User: The target is a DUF3421 domain-containing protein from Apolygus lucorum, possibly just one domain of it.

Target sequence: MVTSPSTQIPNYPVLGGFDEQGRDLFVGRAFNNNNLLPCYVTSGSSCVFSDIGREGGNYTFEFLVGGVAFNNGPRYSWLRNHRGEIPPAAVCLGQTKDGDPLFVGRVAFENGLYIGKVIPNQGLYIGLKGTEMFFPDYELLVQ

Starting 64-residue minibinder: QKMTYKEKAKQLKEELEKAEAAAEAAGENANPKINEDEDDLEFFKSLIEAFKKKIKQYEEKAAQ

A model of the two together, with the target as the first chain:
């Protein structure tokens, strides 16, 4: 995992999606209320997450980096997932304040492909349009 | 190293091919549990449409 300041994109970030305007969204993680939350990095240099029914964001965040020049193959892939099932290869990118793991998912919604947190045994939550949106079917980030 | 629009389009085309293969597999398993098969197919159709739209956008930017 490579940490990156909010003003720089590191080498080989994970391009996970795009918004309605076609702007790139990268996989990241950020602290919020002592939780480490998977989120999507916007062109506005913030990482957008959901927490407690609301969309939030943080200008202090980390990019998930993938791609290894020596390997030439993709380090990560996306697999169909349902209601927070956690296969062995699932990428654990975050955790709650209580130490419970959080995973990474993405879902197509209204001409965008958005990234958020997957809570085991629940599903995917994304921050979008000022709210926290829940999806029982989505793609999970695996390694 | 930053990805160019051409490279982003290529990556998304690979993801599109995977989604199309998954959609085809869901259709081949036309099983009595119609609801589950229809949910899988609809899921992949939405993903495929999003990828196609974005690929077109990357290709347009690469041509500028």
């Amino acid at each position: 995992m490579v940490t990156s300041p909010s003003t720089q994109i590191p080498n080989y970030p994970v391009l996970g999606g795009f918004d309605e305007q076609g702007r790139d969204l990268f996989v990241g993680r950020a602290f919020n209320n002592n939780n480490l939350l998977p989120c999507y990095v916007t062109s506005g240099s913030s990482c957008v997450f959901s927490d407690i029914g609301r969309e939030g964001g943080n200008y202090t965040f980390e990019f998930l980096v993938g791609g290894v020049a020596f390997n030439n193959g993709p380090r990560y892939s996306w697999l169909r997932n349902h209601r927070g099932e956690i296969p062995p290869a699932a990428v654990c990118l975050g955790q709650t304040k209580d130490g419970d793991p959080l995973f990474v998912g993405r879902v197509a919604f209204e001409n965008g492909l958005y990234i958020g947190k997957v809570i085991p045994n629940q599903g995917l939550y994304i921050g979008l349009k000022g709210t926290e949106m829940f999806f029982p079917d989505y793609e999970l980030l695996v390694q | 190293q930053k990805m160019t629009y051409k490279e982003k389009a290529k990556q998304l085309k690979e993801e599109l091919e995977k989604a199309e293969a998954a959609a085809e597999a869901a259709g081949e398993n036309a099983n009595p549990k119609i609801n589950e098969d229809e949910d899988d197919l609809e899921f992949f159709k939405s993903l495929i449409e999003a990828f196609k739209k974005k690929i077109k956008q990357y290709e347009e930017k690469a041509a500028q």

Where does the binder sit?

Expert: Mostly against the target's strands, at a site including Phe18, Gly22, Asp24, Arg80, Arg106, Ala108, Leu113 and Asp137 through Glu139, plus loop residues such as Leu15, Gln21 and Asn111. The binder's second helix supplies most contacts. Nothing here is measured in a lab: structures and effects alike are computed.

User: Does the binder substitution Leu47→Ala strengthen its hold on the target?

Expert: No, predicted binding gets weaker. Leu47, on the second helix, rests against the target's Glu139. With alanine there is no reliable model of the complex, so the loss of nonpolar bulk is only an inferred cause. The starting design remains the current lead.

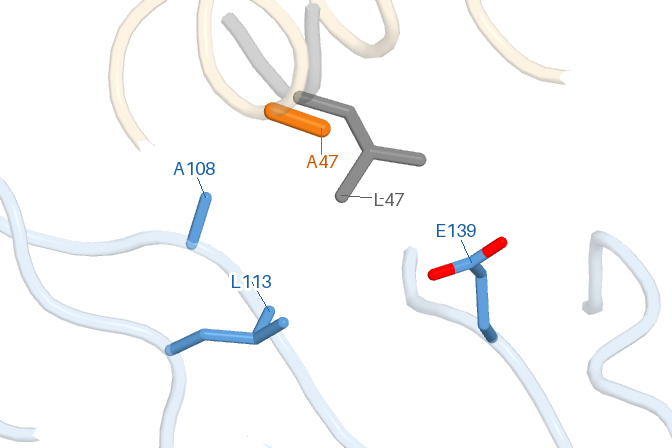
Leu47→Ala near the target's Ala108, Leu113 and Glu139, with the old side chain gray, the new one orange and target residues blue. Throughout, dashed lines are the polar contacts of just the one model drawn; the text follows the consensus of the predictions, so the two can differ.

User: Is Phe43→Trp/Phe51→Tyr/Tyr58→Arg a gain, a loss or neutral for binding?

Expert: A large predicted loss. Phe43 lies against the target's Arg80 and Asp137 through Glu139, Phe51 meets its Leu113, and Tyr58 hydrogen-bonds to its Asp24. The mutant's placement is uncertain, and no single substitution can be blamed.

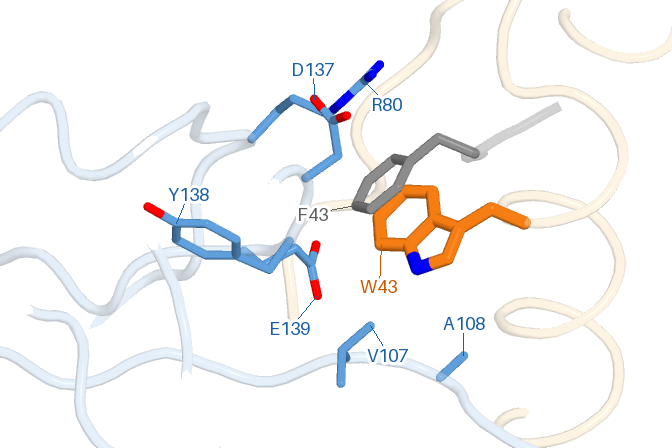
Phe43→Trp beside the target's Arg80, Asp137, Tyr138 and Glu139.

User: Is Lys54→Arg harmful or helpful to the complex?

Expert: Neither; it is predicted to be roughly neutral. Like lysine, arginine lies along the target's Phe18 and Gly22, hydrogen-bonds to the Gly22 backbone and forms a salt bridge with Asp24. One long cation apparently stands in for another.

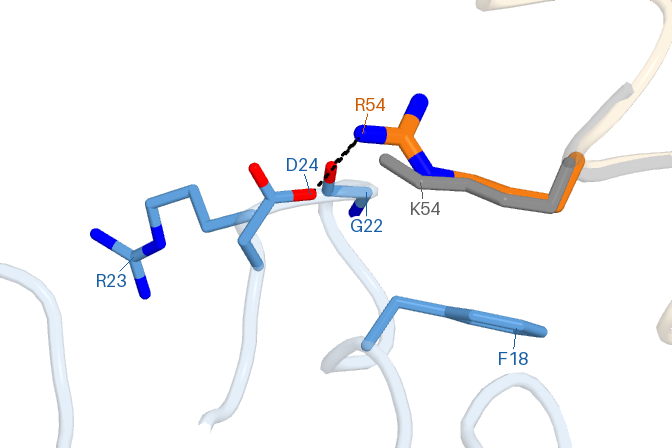
Lys54→Arg with the target's Phe18, Gly22 and Asp24.

User: Might Gln11→Met be expected to bind more poorly?

Expert: No, predicted binding is similar. Gln11, on the first helix, only grazes the target's Leu15. Methionine settles against the target's Leu15 and Val68, but this extra nonpolar contact brings no clear benefit.

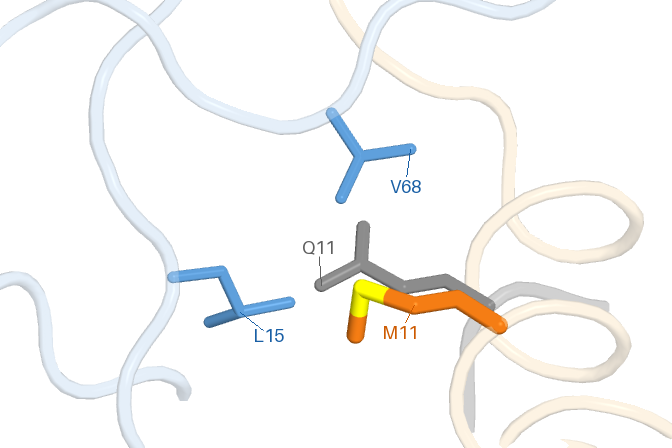
Gln11→Met near the target's Leu15 and Val68.

User: Judge Phe43→Leu: does binding drop?

Expert: No, it holds steady in the prediction. Of the ring's target partners, leucine keeps only Tyr138, and the binder's Asp39 comes near the target's like-charged Asp137. The ring's broad contact seems dispensable in this design.

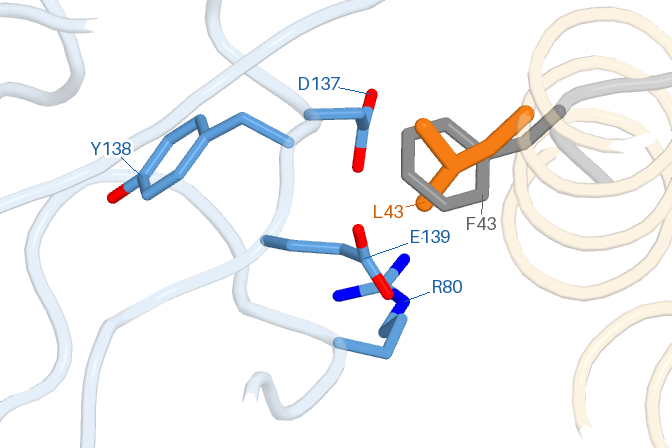
Phe43→Leu beside the target's Arg80 and Tyr138.

User: If the binder carried Glu36→Asp/Phe43→Ala/Phe44→Tyr, would binding get stronger?

Expert: No, it is expected to stay about the same. Position 36 has no lasting target contact either way, Tyr44 leans on the target's Arg80 as phenylalanine does, and Ala43 merely brushes that arginine. This again suggests that position 43 can shrink, though the substitutions could offset one another. The starting design still leads.

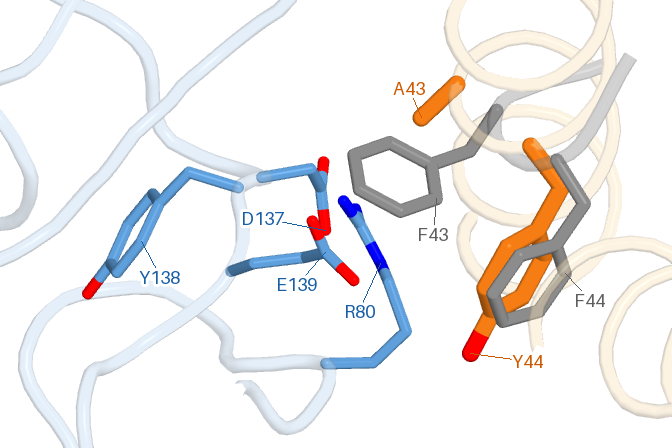
Phe43→Ala/Phe44→Tyr near the target's Arg80 and Asp137 through Glu139.

User: Does Phe44→Tyr/Ala50→Val/Lys53→Leu strengthen the binder's hold?

Expert: Yes, predicted binding is much stronger. Ala50 reaches only the target's Phe18, whereas valine also meets its Ala108 and Asn111. Tyr44 now just skims the target's Arg80, and position 53 lightly touches its Asn111 before and after. Valine filling a partly nonpolar hollow is a plausible explanation, but no mutant isolates it. All three substitutions carry forward into the current lead.

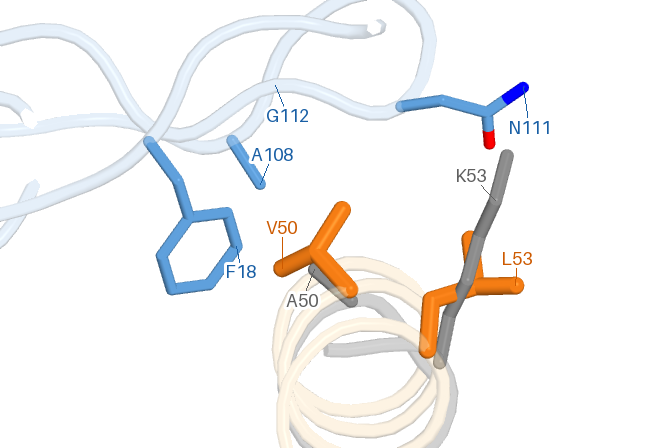
Ala50→Val/Lys53→Leu with the target's Phe18, Ala108 and Asn111.

User: How would you label Gln1→Trp/Lys2→Ala/Val50→Tyr: gain, loss or neutral?

Expert: Loss, and a large one by prediction. In the current lead, Gln1 grazes the target's Asn11 and Tyr12, Lys2 has no regular partner, and Val50 nestles against the target's Phe18, Ala108 and Asn111. No dependable complex emerges for the mutant. Tyrosine may be too big for valine's space, though the terminal substitutions could also contribute.

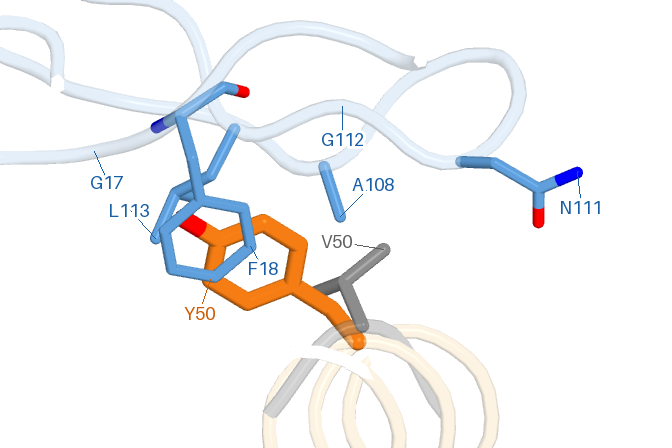
Val50→Tyr laid onto the earlier design's pose, near the target's Phe18, Ala108 and Asn111.

User: Would Lys2→Tyr/Gln11→Ile/Phe43→Asp help or harm the complex?

Expert: It is predicted to be very harmful. Tyr2 gains contact with the target's Ile9, Pro13, Phe26 and Asp24, while position 11 still only brushes its Val68. Asp43 forms a salt bridge with the target's Arg80, but the binder's Asp40 loses its own, and both aspartates sit near the target's Asp137. Crowded negative charge is a likely, though unisolated, cause.

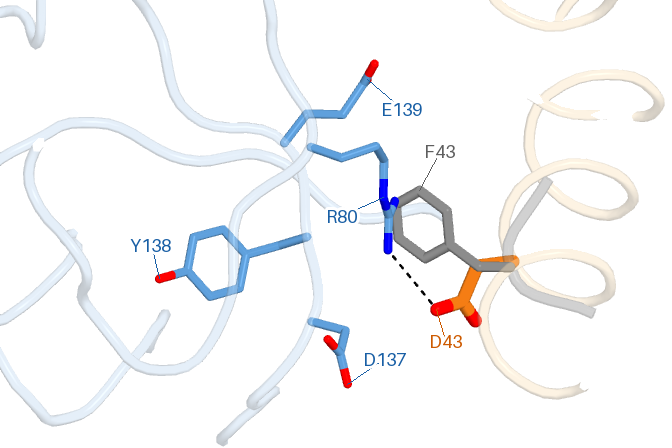
Phe43→Asp beside the target's Arg80 and Asp137.

User: Should Lys2→Gln/Lys18→Arg/Lys54→Arg be expected to bind more poorly?

Expert: No, predicted binding is comparable. Gln2 picks up the target's Ile9, the binder's position 18 gives up a hydrogen bond to the target's Trp78 backbone, and Arg54 again reproduces lysine's contacts. The current lead is unchanged.

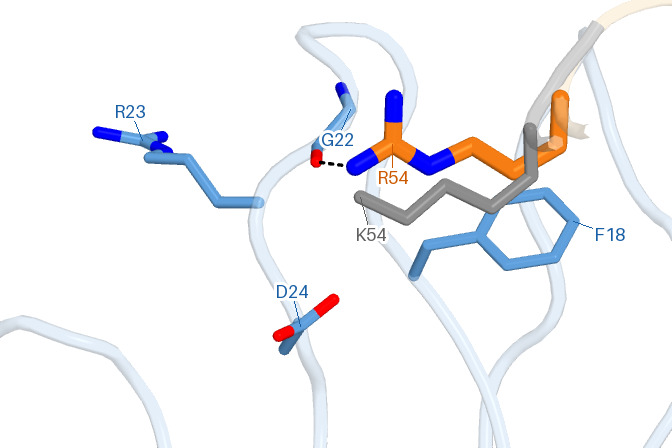
Lys54→Arg next to the target's Phe18, Gly22 and Asp24.

User: Does binding drop with Phe43→Ala/Leu47→Arg/Phe51→Tyr?

Expert: Yes, predicted binding drops sharply. The original side chains cover the target from Arg80 across Glu139 to Leu113, and the mutant cannot be placed with confidence. Ala43 is tolerated in an earlier combination, so suspicion falls more on Arg47 or Tyr51, both of which add polar groups to a nonpolar face of the helix.

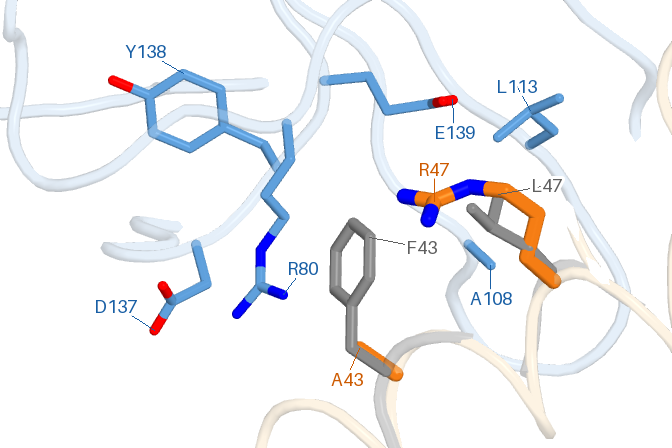
Phe43→Ala/Leu47→Arg laid onto the earlier design's pose, near the target's Arg80, Leu113 and Glu139.

User: With Asp40→Glu, would binding get stronger?

Expert: No, it is expected to weaken instead. Asp40 forms a salt bridge with the target's Arg80; glutamate touches that arginine without pairing with it. The charge is the same, so the extra methylene probably puts the carboxylate out of position.

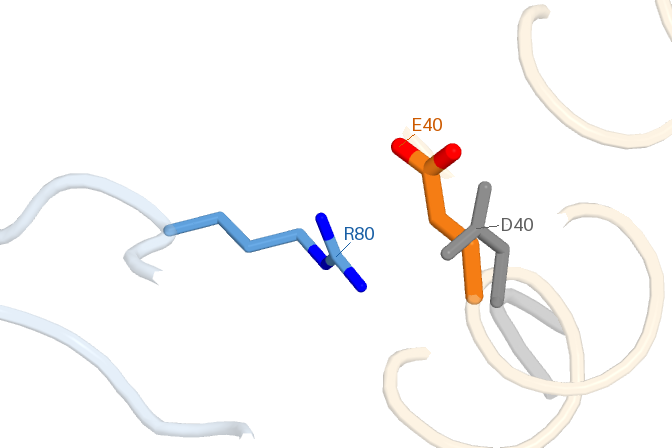
Asp40→Glu beside the target's Arg80.

User: Does Phe43→Tyr tighten the binder's grip?

Expert: No, the modelled binding is weaker. Tyrosine hydrogen-bonds to the target's Glu139 and still touches its Arg80, but leaves Asp137 and Tyr138. The binder's Leu47 switches from the target's Glu139 to Leu113, and the binder's Glu15 loses its salt bridge with the target's Arg106. Accommodating the hydroxyl may disturb the fit more than the new bond repays.

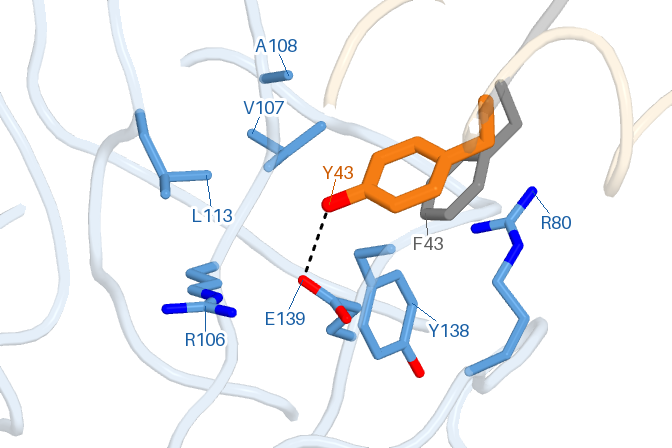
Phe43→Tyr with the target's Arg80, Tyr138 and Glu139.

User: Gain, loss or neutral for Leu47→Val?

Expert: A large predicted loss. Leucine lies against the target's Glu139, whereas valine scarcely reaches it or Ala108, and the binder's Phe43 loses the target's Asp137. Together with the alanine result, this suggests that leucine's length matters. Valine's branching near the backbone is also less comfortable in a helix.

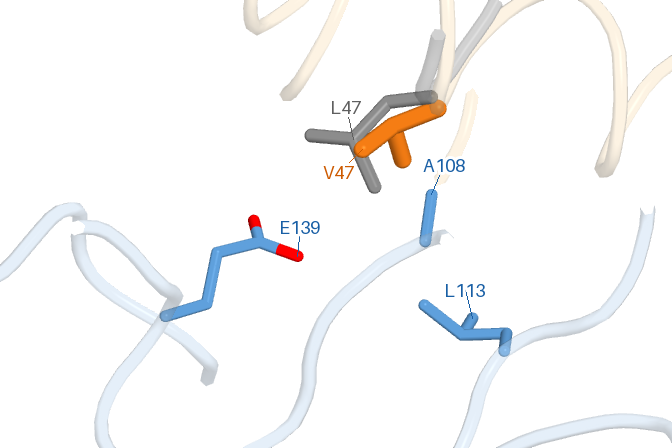
Leu47→Val near the target's Ala108, Leu113 and Glu139.

User: Is Leu47→Glu helpful or harmful?

Expert: Strongly harmful, according to the prediction. No trustworthy arrangement of the complex appears. By inference, a carboxylate in leucine's place would face the target's negative Glu139 and nonpolar Leu113, suiting neither.

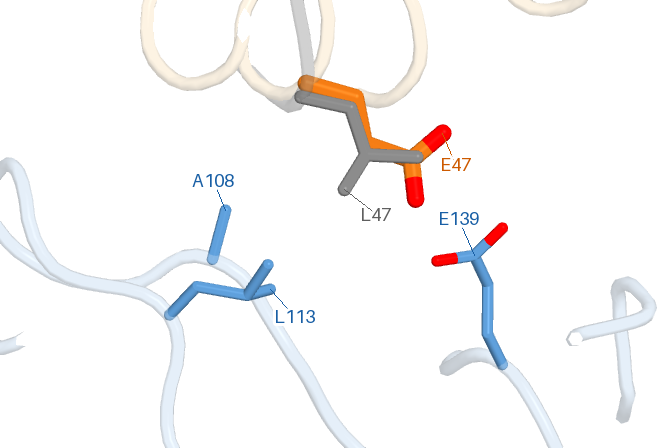
Leu47→Glu laid onto the earlier design's pose, near the target's Leu113 and Glu139.

User: Might Tyr44→Leu bind more poorly?

Expert: Yes, much poorer binding is expected. Yet leucine makes fuller contact with the target's Arg80 than tyrosine does, so that contact doesn't explain the result. The binder's Asp39 also approaches the target's Asp137, but it does so in the neutral Phe43→Leu mutant too. Since phenylalanine and tyrosine are both tolerated, position 44 may prefer a ring.

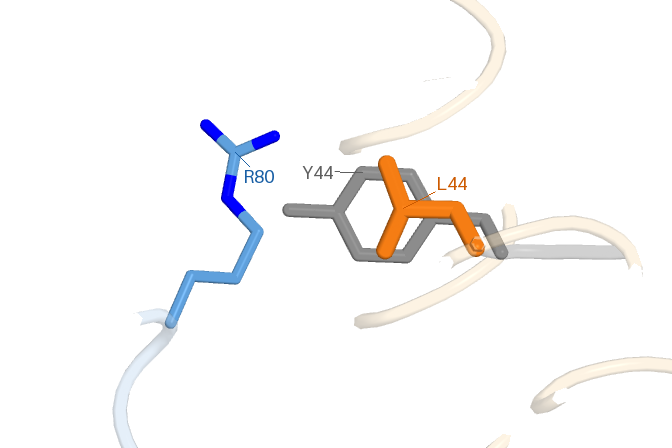
Tyr44→Leu beside the target's Arg80.

User: Judge Lys54→Gln: does binding fall?

Expert: No, predicted binding climbs substantially, and this mutant becomes the current lead. Glutamine keeps the contacts with the target's Phe18 and Gly22, including the backbone hydrogen bond, but gives up the salt bridge with Asp24. The binder's Lys8 gains the target's Leu15, while the binder's Glu15, Leu47 and Phe51 lose the target's Arg106, Glu139 and Leu113, respectively. The contacts alone don't account for the gain. Perhaps a neutral amide is easier to bury beside the target's Phe18 than charged lysine or arginine.

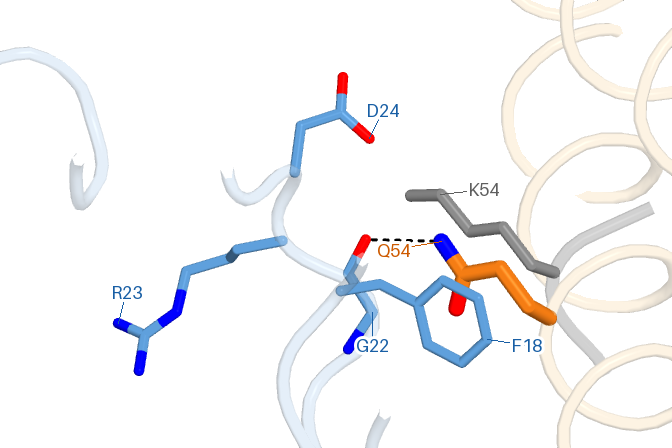
Lys54→Gln with the target's Phe18, Gly22 and Asp24.

User: If the binder carried Gln57→Asp, would it bind more strongly?

Expert: No, predicted binding stays about the same. Gln57 only skims the target's Gln21 and Gly22, and aspartate just brushes Gly22, as might be expected at the interface's edge. The binder's Glu15 regains its salt bridge with the target's Arg106 to no evident benefit. The current lead keeps Gln57.

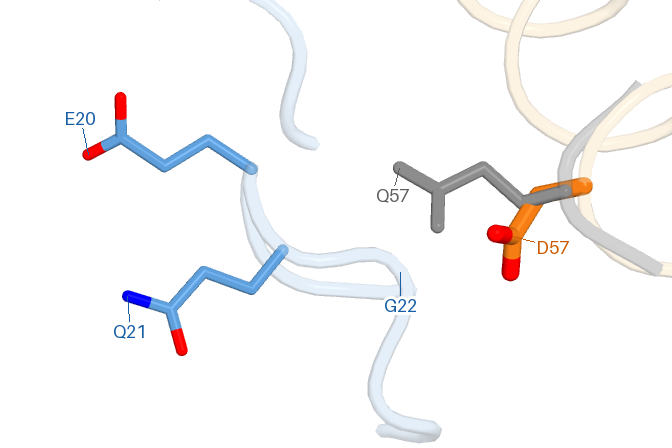
Gln57→Asp near the target's Gln21 and Gly22.

User: Which design is best overall?

Expert: The one carrying Phe44→Tyr/Ala50→Val/Lys53→Leu/Lys54→Gln. Its interface is confidently modelled, and it is predicted to bind far better than the starting design.

Final sequence: QKMTYKEKAKQLKEELEKAEAAAEAAGENANPKINEDEDDLEFYKSLIEVFKLQIKQYEEKAAQ

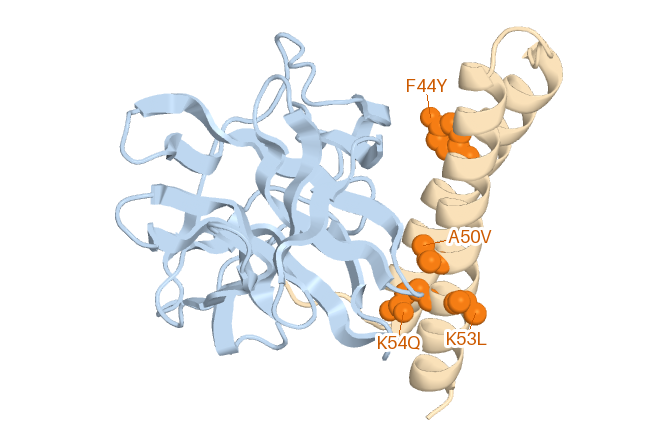
The whole final complex, with the target pale blue, the binder pale orange and side chains that differ from the start as orange spheres.

User: What does this target want from a binder?

Expert: The predictions favor a helix with a mostly nonpolar face and well-placed polar anchors. Around the target's Phe18, Ala108 and Asn111, they favor compact Val50 with Leu53 alongside, a pair introduced together with Tyr44. Position 54 does best as neutral glutamine, hydrogen-bonded to the target's Gly22 backbone. The best design also keeps Phe51 against the target's Phe18, and Lys8 and Tyr58 on its Asp24, though none is varied alone.

Near the target's Arg80, they favor short, acidic Asp40, an aromatic ring at 44 and phenylalanine at 43, where smaller nonpolar side chains are tolerated in the starting design. Position 47 should stay leucine: every replacement tried fares worse, even though its contact with the target's Glu139 fades in the best design.

The predictions argue against shortening or charging position 47, lengthening Asp40, or placing tyrosine at 43 or leucine at 44. Less certainly, since these come only from combined substitutions, they discourage a bulky ring at 50 and an acid at 43, beside the target's Asp137.